An isoleucine lay on a strand of the target, a DUF503 domain-containing protein, offering a hydrocarbon side chain among acidic neighbours. The design set against this surface was a helical minibinder of 91 residues. All structures and outcomes described here were computed, and none was verified by experiment.

Target sequence: MKIGILEITLLLYEVNSLKEKRIILKSLIQKLKNRYNISISEISYNDVWKNAKIGIAAVSNSKSHLDSTLDHILDFIDTDGRMEMIDVKREVIL

Starting binder sequence: DREREERRALREILRVTAKLYRKFKYLASRGEEPSPEEAEEGRRAAEEAYRKYKDSPFGRFVEALLRAVDAKGGFDLEAMARIIREVAAAI

Predicted structure:
């Protein structure tokens, strides 16, 4: 069993309230859950509402399939336009 | 207007820098060096940002980025992280 982990720090453009932050993060999290077989949540309680950190975990019996899934997730976020990934920690546990 | 133009410049500088940082940080975490093609692609991206914004109020960021991709022995990840932090704080 192989486990893929992403810890992604996001800068959310044009966010003026905690409510706007929650709406954007909920939308992103739901879109990713719908597209990929992953566990995902916000993993940092931060009062700076332009920033967010999300954690993602995926499992596979194929390292190549796992890497492809993580790559697709990063590409999806990168094209969203509402945010920028300002840091990504990526790890595969074999 | 000027404020909107400045915000657009900061977002573009952040986007270019963060993409390069993420890519080369991942390679480094695997003990890998960028291929000649990957290195050239990174240099071209930094050069394009430099040409576009060198005369803007944020010229220091694109100058620093250009130096970070021209570092001997590979890309200067610490410099890229610093640029990301400073640009993100300005947005």
């Amino acid at each position: 069993m192989k486990i893929g982990i992403l810890e992604i720090t996001l800068l959310l453009y044009e966010v003026n309230s905690l409510k706007e932050k929650r709406i954007i993060l909920k939308s992103l999290i739901q879109k990713l859950k719908n597209r990929y077989n992953i566990s995902i949540s916000e993993i940092s309680y931060n009062d700076v509402w332009k920033n967010a950190k999300i954690g993602i975990a995926a499992v596979s019996n194929s390292k190549s399939h796992l890497d492809s899934t993580l790559d697709h997730i990063l590409d999806f976020i990168d094209t969203d336009g509402r945010m920028e990934m300002i840091d990504v920690k990526r790890e595969v546990i074999l | 207007d000027r404020e909107r133009e400045e915000r657009r410049a900061l977002r573009e500088i952040l986007r270019v820098t963060a993409k390069l940082y993420r890519k080369f940080k991942y390679l480094a975490s695997r003990g890998e060096e960028p291929s000649p093609e990957e290195a050239e692609e990174g240099r071209r991206a930094a050069e394009e940002a430099y040409r576009k914004y060198k005369d803007s109020p944020f010229g220091r960021f694109v100058e620093a980025l250009l130096r970070a991709v021209d570092a001997k022995g590979g890309f200067d990840l610490e410099a890229m992280a610093r640029i990301i932090r400073e640009v993100a704080a300005a947005i």

That isoleucine, target I86, was covered by binder L14 from helix 1 and binder I84 from helix 4. Around it, binder R11, R15, K19, R22 and K25 formed a basic stripe along helix 1, facing the target's E14, E84, D78 and D87. Each binder mutant was made from, and compared with, the best design so far, called the reference.

With Y26W/I91L, predicted recognition of the target continued essentially unaltered. The tryptophan rested on target R90 as the tyrosine had, and the terminal leucine kept a backbone hydrogen bond to target K50 while reaching target Y13. Binder R7 also engaged target Y13 and E14, and binder R30 no longer sat near the like charge of target K63. These apparent gains brought no net benefit, and the starting design remained the reference.

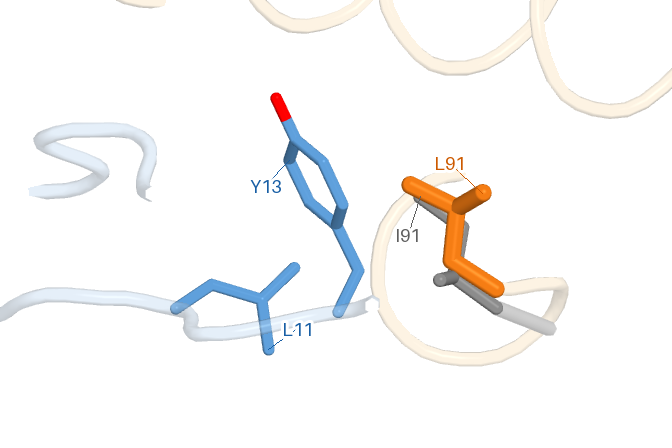
I91L beside target L11 and Y13, with the old side chain in gray, the new one in orange and target residues in blue. Throughout, dashed lines are the polar contacts of just the one model drawn; the description keeps to bonds found in a majority of the models.

Benchmarked against the reference, R11V/K19M ranked far lower for predicted binding. Binder R11 had lain against target Y13 and paired with target E14, while binder K19 had paired with target D78. The mutant could not be placed reliably on the target. Removing these positive charges was a plausible cause, although their separate shares were unknown.

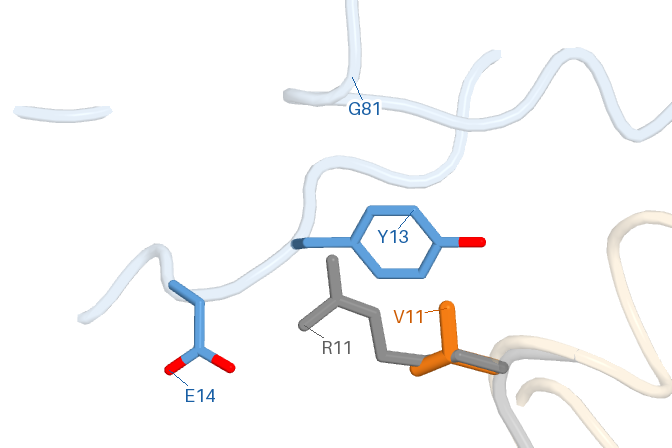
R11V, overlaid on the reference pose, with target Y13, E14 and G81.

Much weaker binding was computed for A88V. The alanine, in helix 4, had only grazed target L11, yet with valine no dependable arrangement of the complex emerged. The position probably lacked room for a branched side chain, which is also less comfortable in a helix.

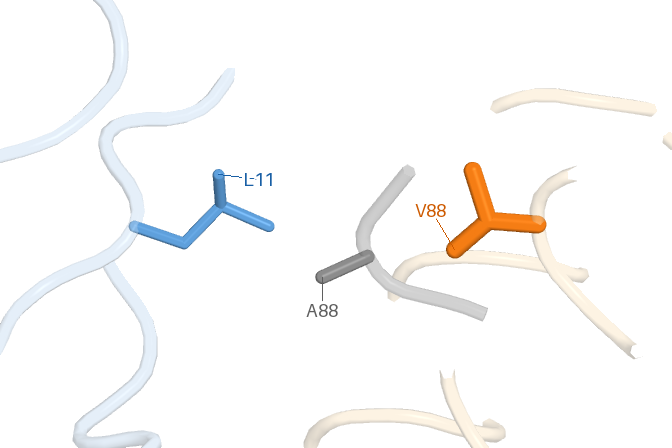
A88V, overlaid on the reference pose, with target L11.

In terms of predicted binding, L14M/K19E was a large step backward. Binder L14 had nestled against target E84 and I86, and binder K19 had formed a salt bridge with target D78. The mutant's position on the target was uncertain. Glutamate would have faced a like charge, but the flexible methionine might also have fitted less well than leucine.

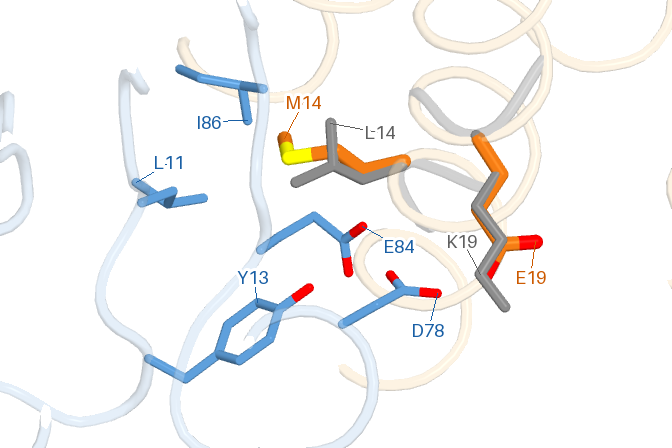
L14M/K19E, overlaid on the reference pose, with target L11, Y13, D78, E84 and I86.

When A18V/R22Y was made, modelled recognition deteriorated sharply. Binder A18 had lightly brushed target E84, M85 and I86, while binder R22 had bridged to target D78 and leaned on target V88. No trustworthy complex was obtained. Crowding against the strand, loss of the charge pair, or both could have been responsible.

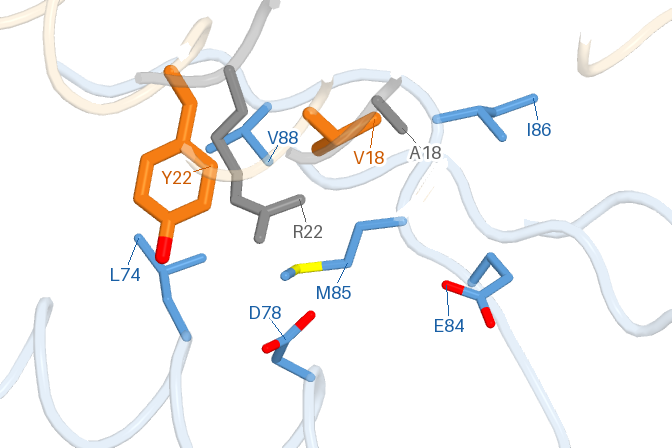
A18V/R22Y with target L74, D78, E84, M85, I86 and V88.

Set against the reference, Y21M/I84E ranked far lower for expected binding. Binder Y21 had made only glancing contact with target I86 and D87, whereas binder I84 had sat directly on target I86. The model gave no convincing placement. A carboxylate beside hydrocarbon, on an already acidic surface, seemed the likelier liability, but it was not tested alone.

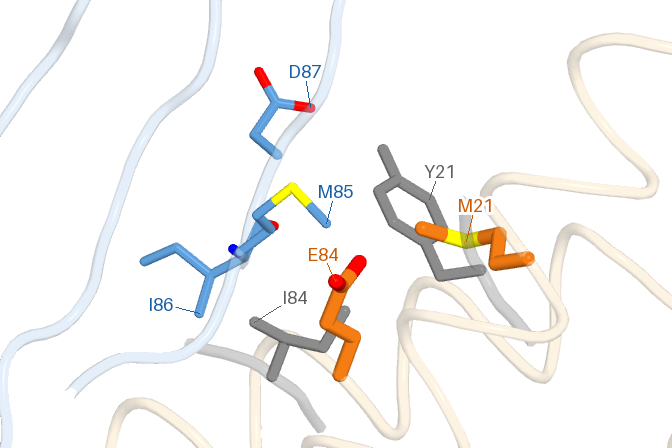
Y21M/I84E with target M85, I86 and D87.

For I84V, the computation gave tighter binding. Valine preserved the contact with target I86, and binder R7 gained a salt bridge to target E14. Branched like isoleucine but one carbon smaller, valine may have let helix 4 settle more comfortably. The new bridge was a doubtful explanation, having appeared in Y26W/I91L without benefit. This mutant became the reference.

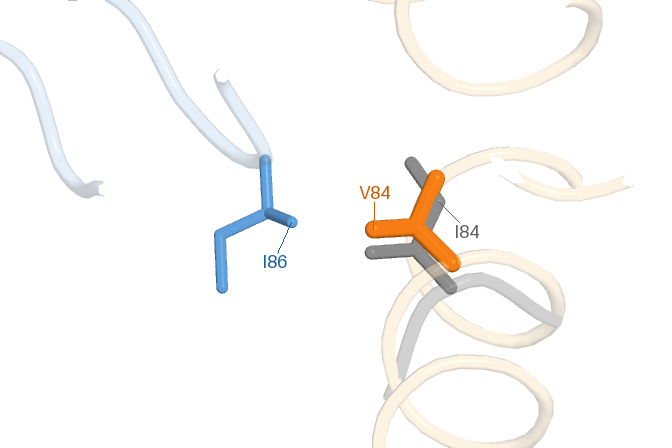
I84V with target I86.

For predicted binding, R15H was an improvement over the reference. The arginine had hydrogen-bonded to the backbone of target D78 and lain along target E84 in a salt bridge. Histidine stayed against target E84 and hydrogen-bonded to it, while the bridge from binder R7 to target E14 disappeared. A compact polar ring apparently suited this spot better than a long charged chain, perhaps because it had less freedom to lose. R15H was carried forward.

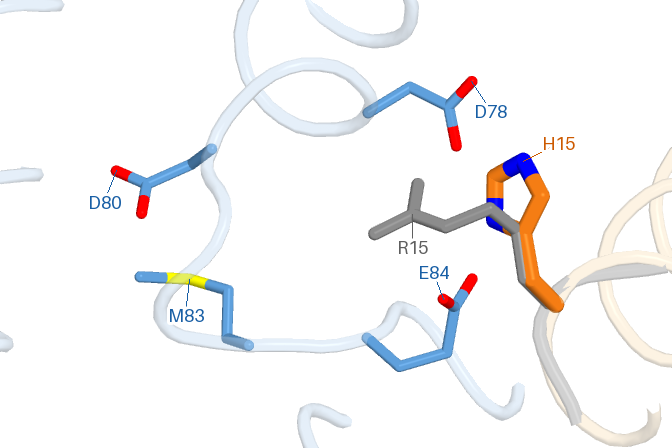
R15H with target D78, D80, M83 and E84.

Once E5R/Y21L was introduced, predicted recognition improved. Binder position 5 had no lasting contact with the target before or after, and leucine gave up the tyrosine's faint contact with target I86 and D87. The contacts therefore did not explain the gain. A more positive binder might have suited the acidic site, but neither mutation could be credited separately. Both joined the reference.

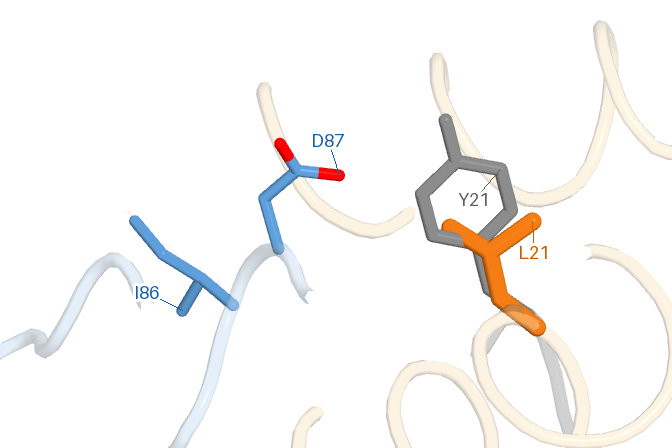
Y21L with target I86 and D87.

Compared with this reference, K25N/Y26T ranked lower for computed binding. Asparagine lost the lysine's salt bridge to target D87, while threonine still touched target R90. Binder R30 found a partner in target D67 but also approached the positive charge of target R90. The new pairing presumably failed to repay the lost bridge, the repulsion or the missing aromatic ring, and the mutant was set aside.

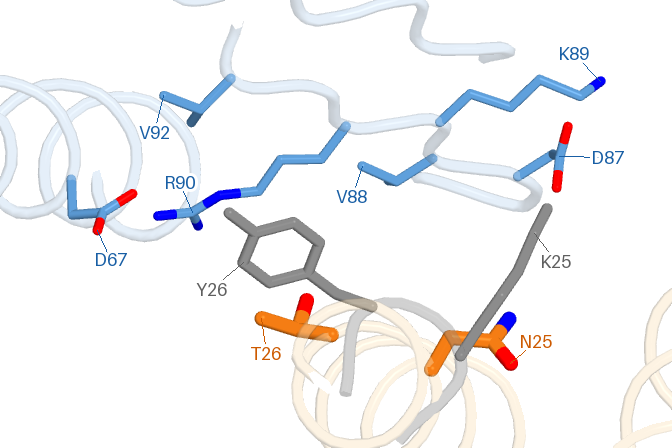
K25N/Y26T with target D67, D87, V88, K89, R90 and V92.

Far weaker binding was calculated for R22D. In the reference, the arginine had paired with target D78 and stretched across target M85 and V88. With aspartate, the binder had no well-defined place on the target. A short acidic side chain would be expected both to repel target D78 and to fall short of the nonpolar surface.

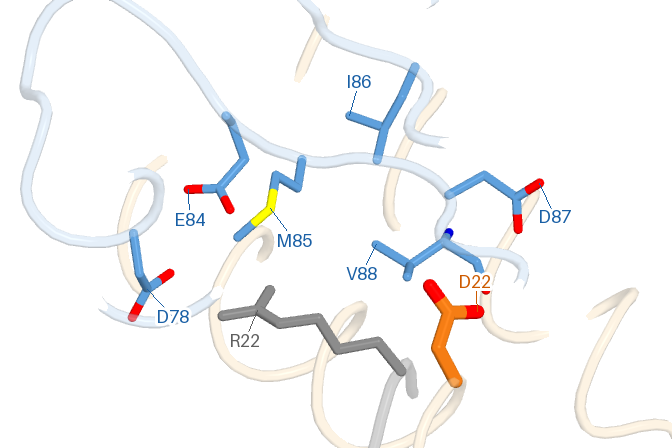
R22D, overlaid on the reference pose, with target D78, E84, M85, I86, D87 and V88.

In modelled binding, H15D/A88V was a major setback. Binder H15 had hydrogen-bonded to target E84, and binder A88 had skimmed target L11, but the mutant yielded no reliable complex. Aspartate may have been repelled by the target's acids. Since A88V had been very damaging alone, however, this result said little about position 15.

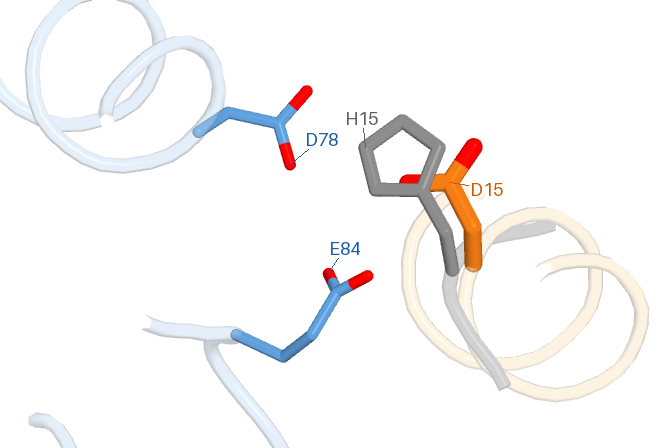
H15D with target D78 and E84.

With Y26F/A45E in place, expected recognition deteriorated greatly. Phenylalanine still lay against target R90, and binder position 45, in helix 2, had no persistent target contact in either form. Elsewhere, binder K19 lost its salt bridge to target D78. Contacts at the mutated positions did not account for so large a decline, leaving open an indirect effect of the added negative charge or the missing hydroxyl.

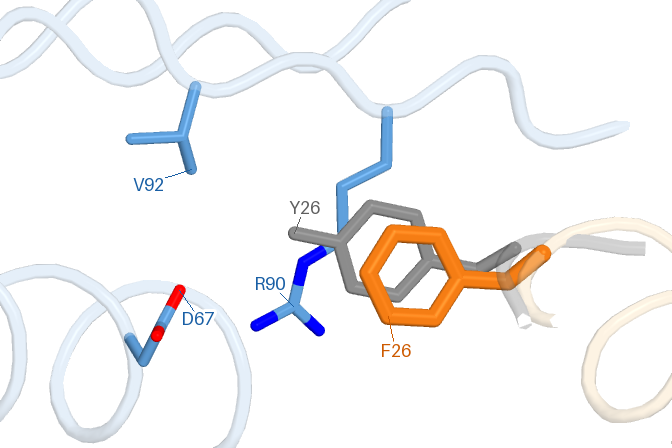
Y26F with target D67, R90 and V92.

Benchmarked against the reference, R22Y alone ranked far lower for predicted binding. Tyrosine retained the packing against target M85 and V88 but lost the salt bridge to target D78. This separated the arginine's two roles, and suggested that covering the nonpolar surface was insufficient without the charge pair.

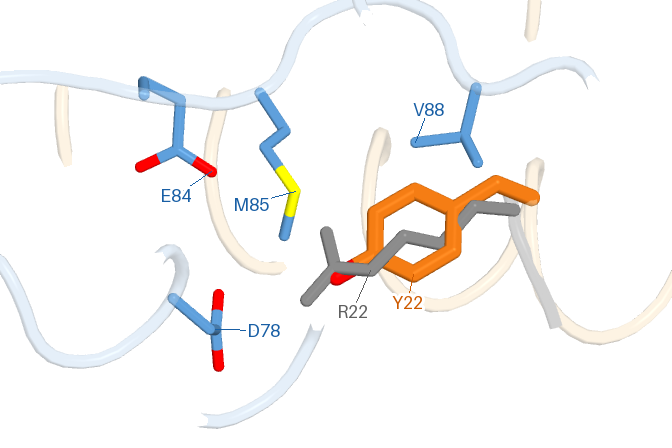
R22Y with target D78, E84, M85 and V88.

The computation for L14Q gave much weaker binding. Leucine had fitted closely against target E84 and I86, whereas glutamine only brushed these and target L11 and Y13. Binder I91 also lost its hold on target L11. Because the two side chains are of similar size, the loss pointed to a need for leucine's nonpolar, branched surface.

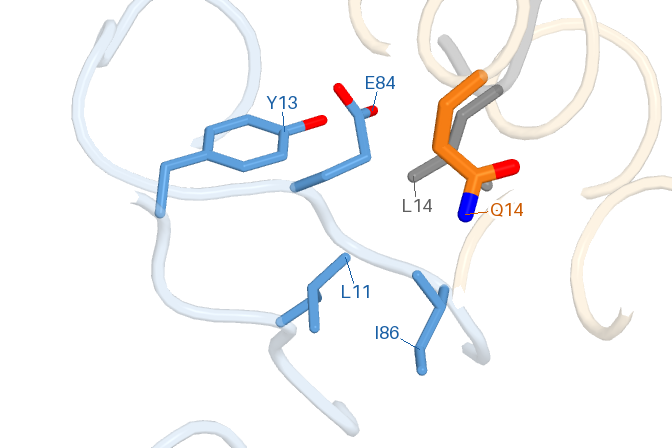
L14Q with target L11, Y13, E84 and I86.

As to predicted binding, H15S/K25E was a long step backward. The reference had linked binder H15 to target E84 and binder K25 to target D87, and the mutant's docking was left unresolved. Serine may have been too short to replace the ring, while glutamate would have turned an attraction into a repulsion. Either could have contributed.

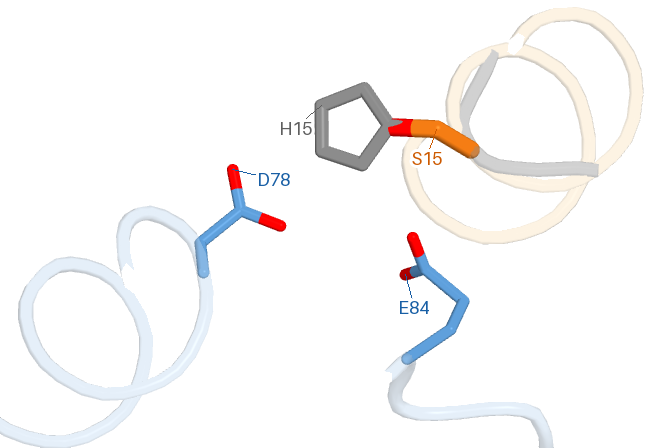
H15S, overlaid on the reference pose, with target D78 and E84.

When L14A/V84L was made, computed recognition fell steeply. Alanine lost contact with target I86 and scarcely reached target Y13 and E84, although the new leucine still met target I86. Binder I91 parted from target L11. Added packing by binder R11, H15 and R22, on target E14, D78 and L74 respectively, did not compensate. Extra bulk on helix 4 seemingly could not replace what helix 1 had lost.

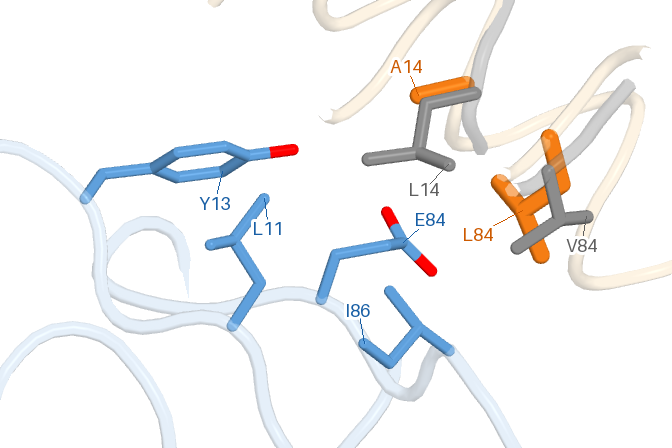
L14A/V84L with target L11, Y13, E84 and I86.

Relative to the reference, L14F/V84A ranked far lower for modelled binding. Phenylalanine stayed against target E84 and I86, but alanine no longer held any regular target contact. Binder H15 gained packing on target D78, while binder R22 left target M85, binder K25 lost its bridge to target D87, and binder I91 left target L11. Such scattered losses suggested that redistributing bulk had shifted the binder's seating, though neither mutation was isolated.

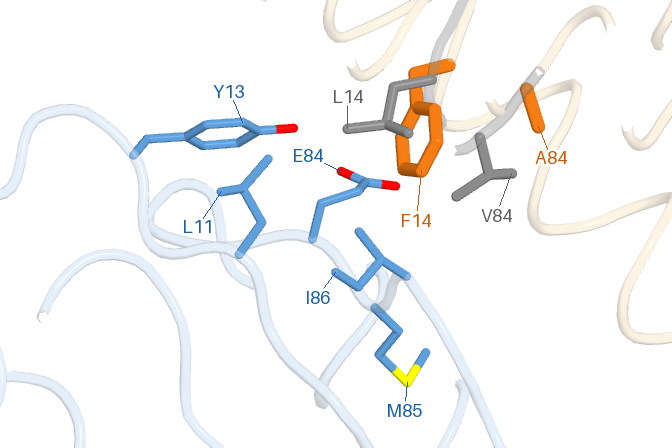
L14F/V84A with target L11, Y13, E84, M85 and I86.

The best design overall was thus E5R/R15H/Y21L/I84V, which stood far above the starting binder in predicted binding and had a confidently modelled interface.

Final binder sequence: DRERRERRALREILHVTAKLLRKFKYLASRGEEPSPEEAEEGRRAAEEAYRKYKDSPFGRFVEALLRAVDAKGGFDLEAMARIVREVAAAI

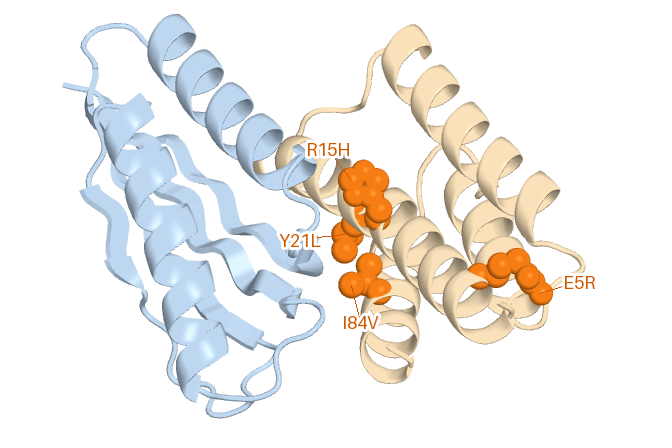
The whole final complex, with the target in pale blue, the binder in pale orange and the side chains that differ from the start as orange spheres.

For this target, the predictions favored a closely fitted nonpolar centre over target I86, with leucine at binder position 14 and valine at 84, and a small alanine at binder position 88 beside target L11. Around that centre they favored binder R22, pairing with target D78 while covering target M85 and V88, and binder H15, hydrogen-bonding to target E84. Single mutations supported each of these preferences. Paired mutations argued less directly for keeping binder R11, K19 and K25 positive opposite target E14, D78 and D87, and for retaining binder Y26 against target R90.

The changes to avoid in the binder, by the same predictions, were acidic side chains facing the target's acids, loss of the positive charge at 22, a polar replacement at 14, added bulk at 88, and trading size between 14 and 84. Fit and chemical match appeared to matter more than the accumulation of contacts.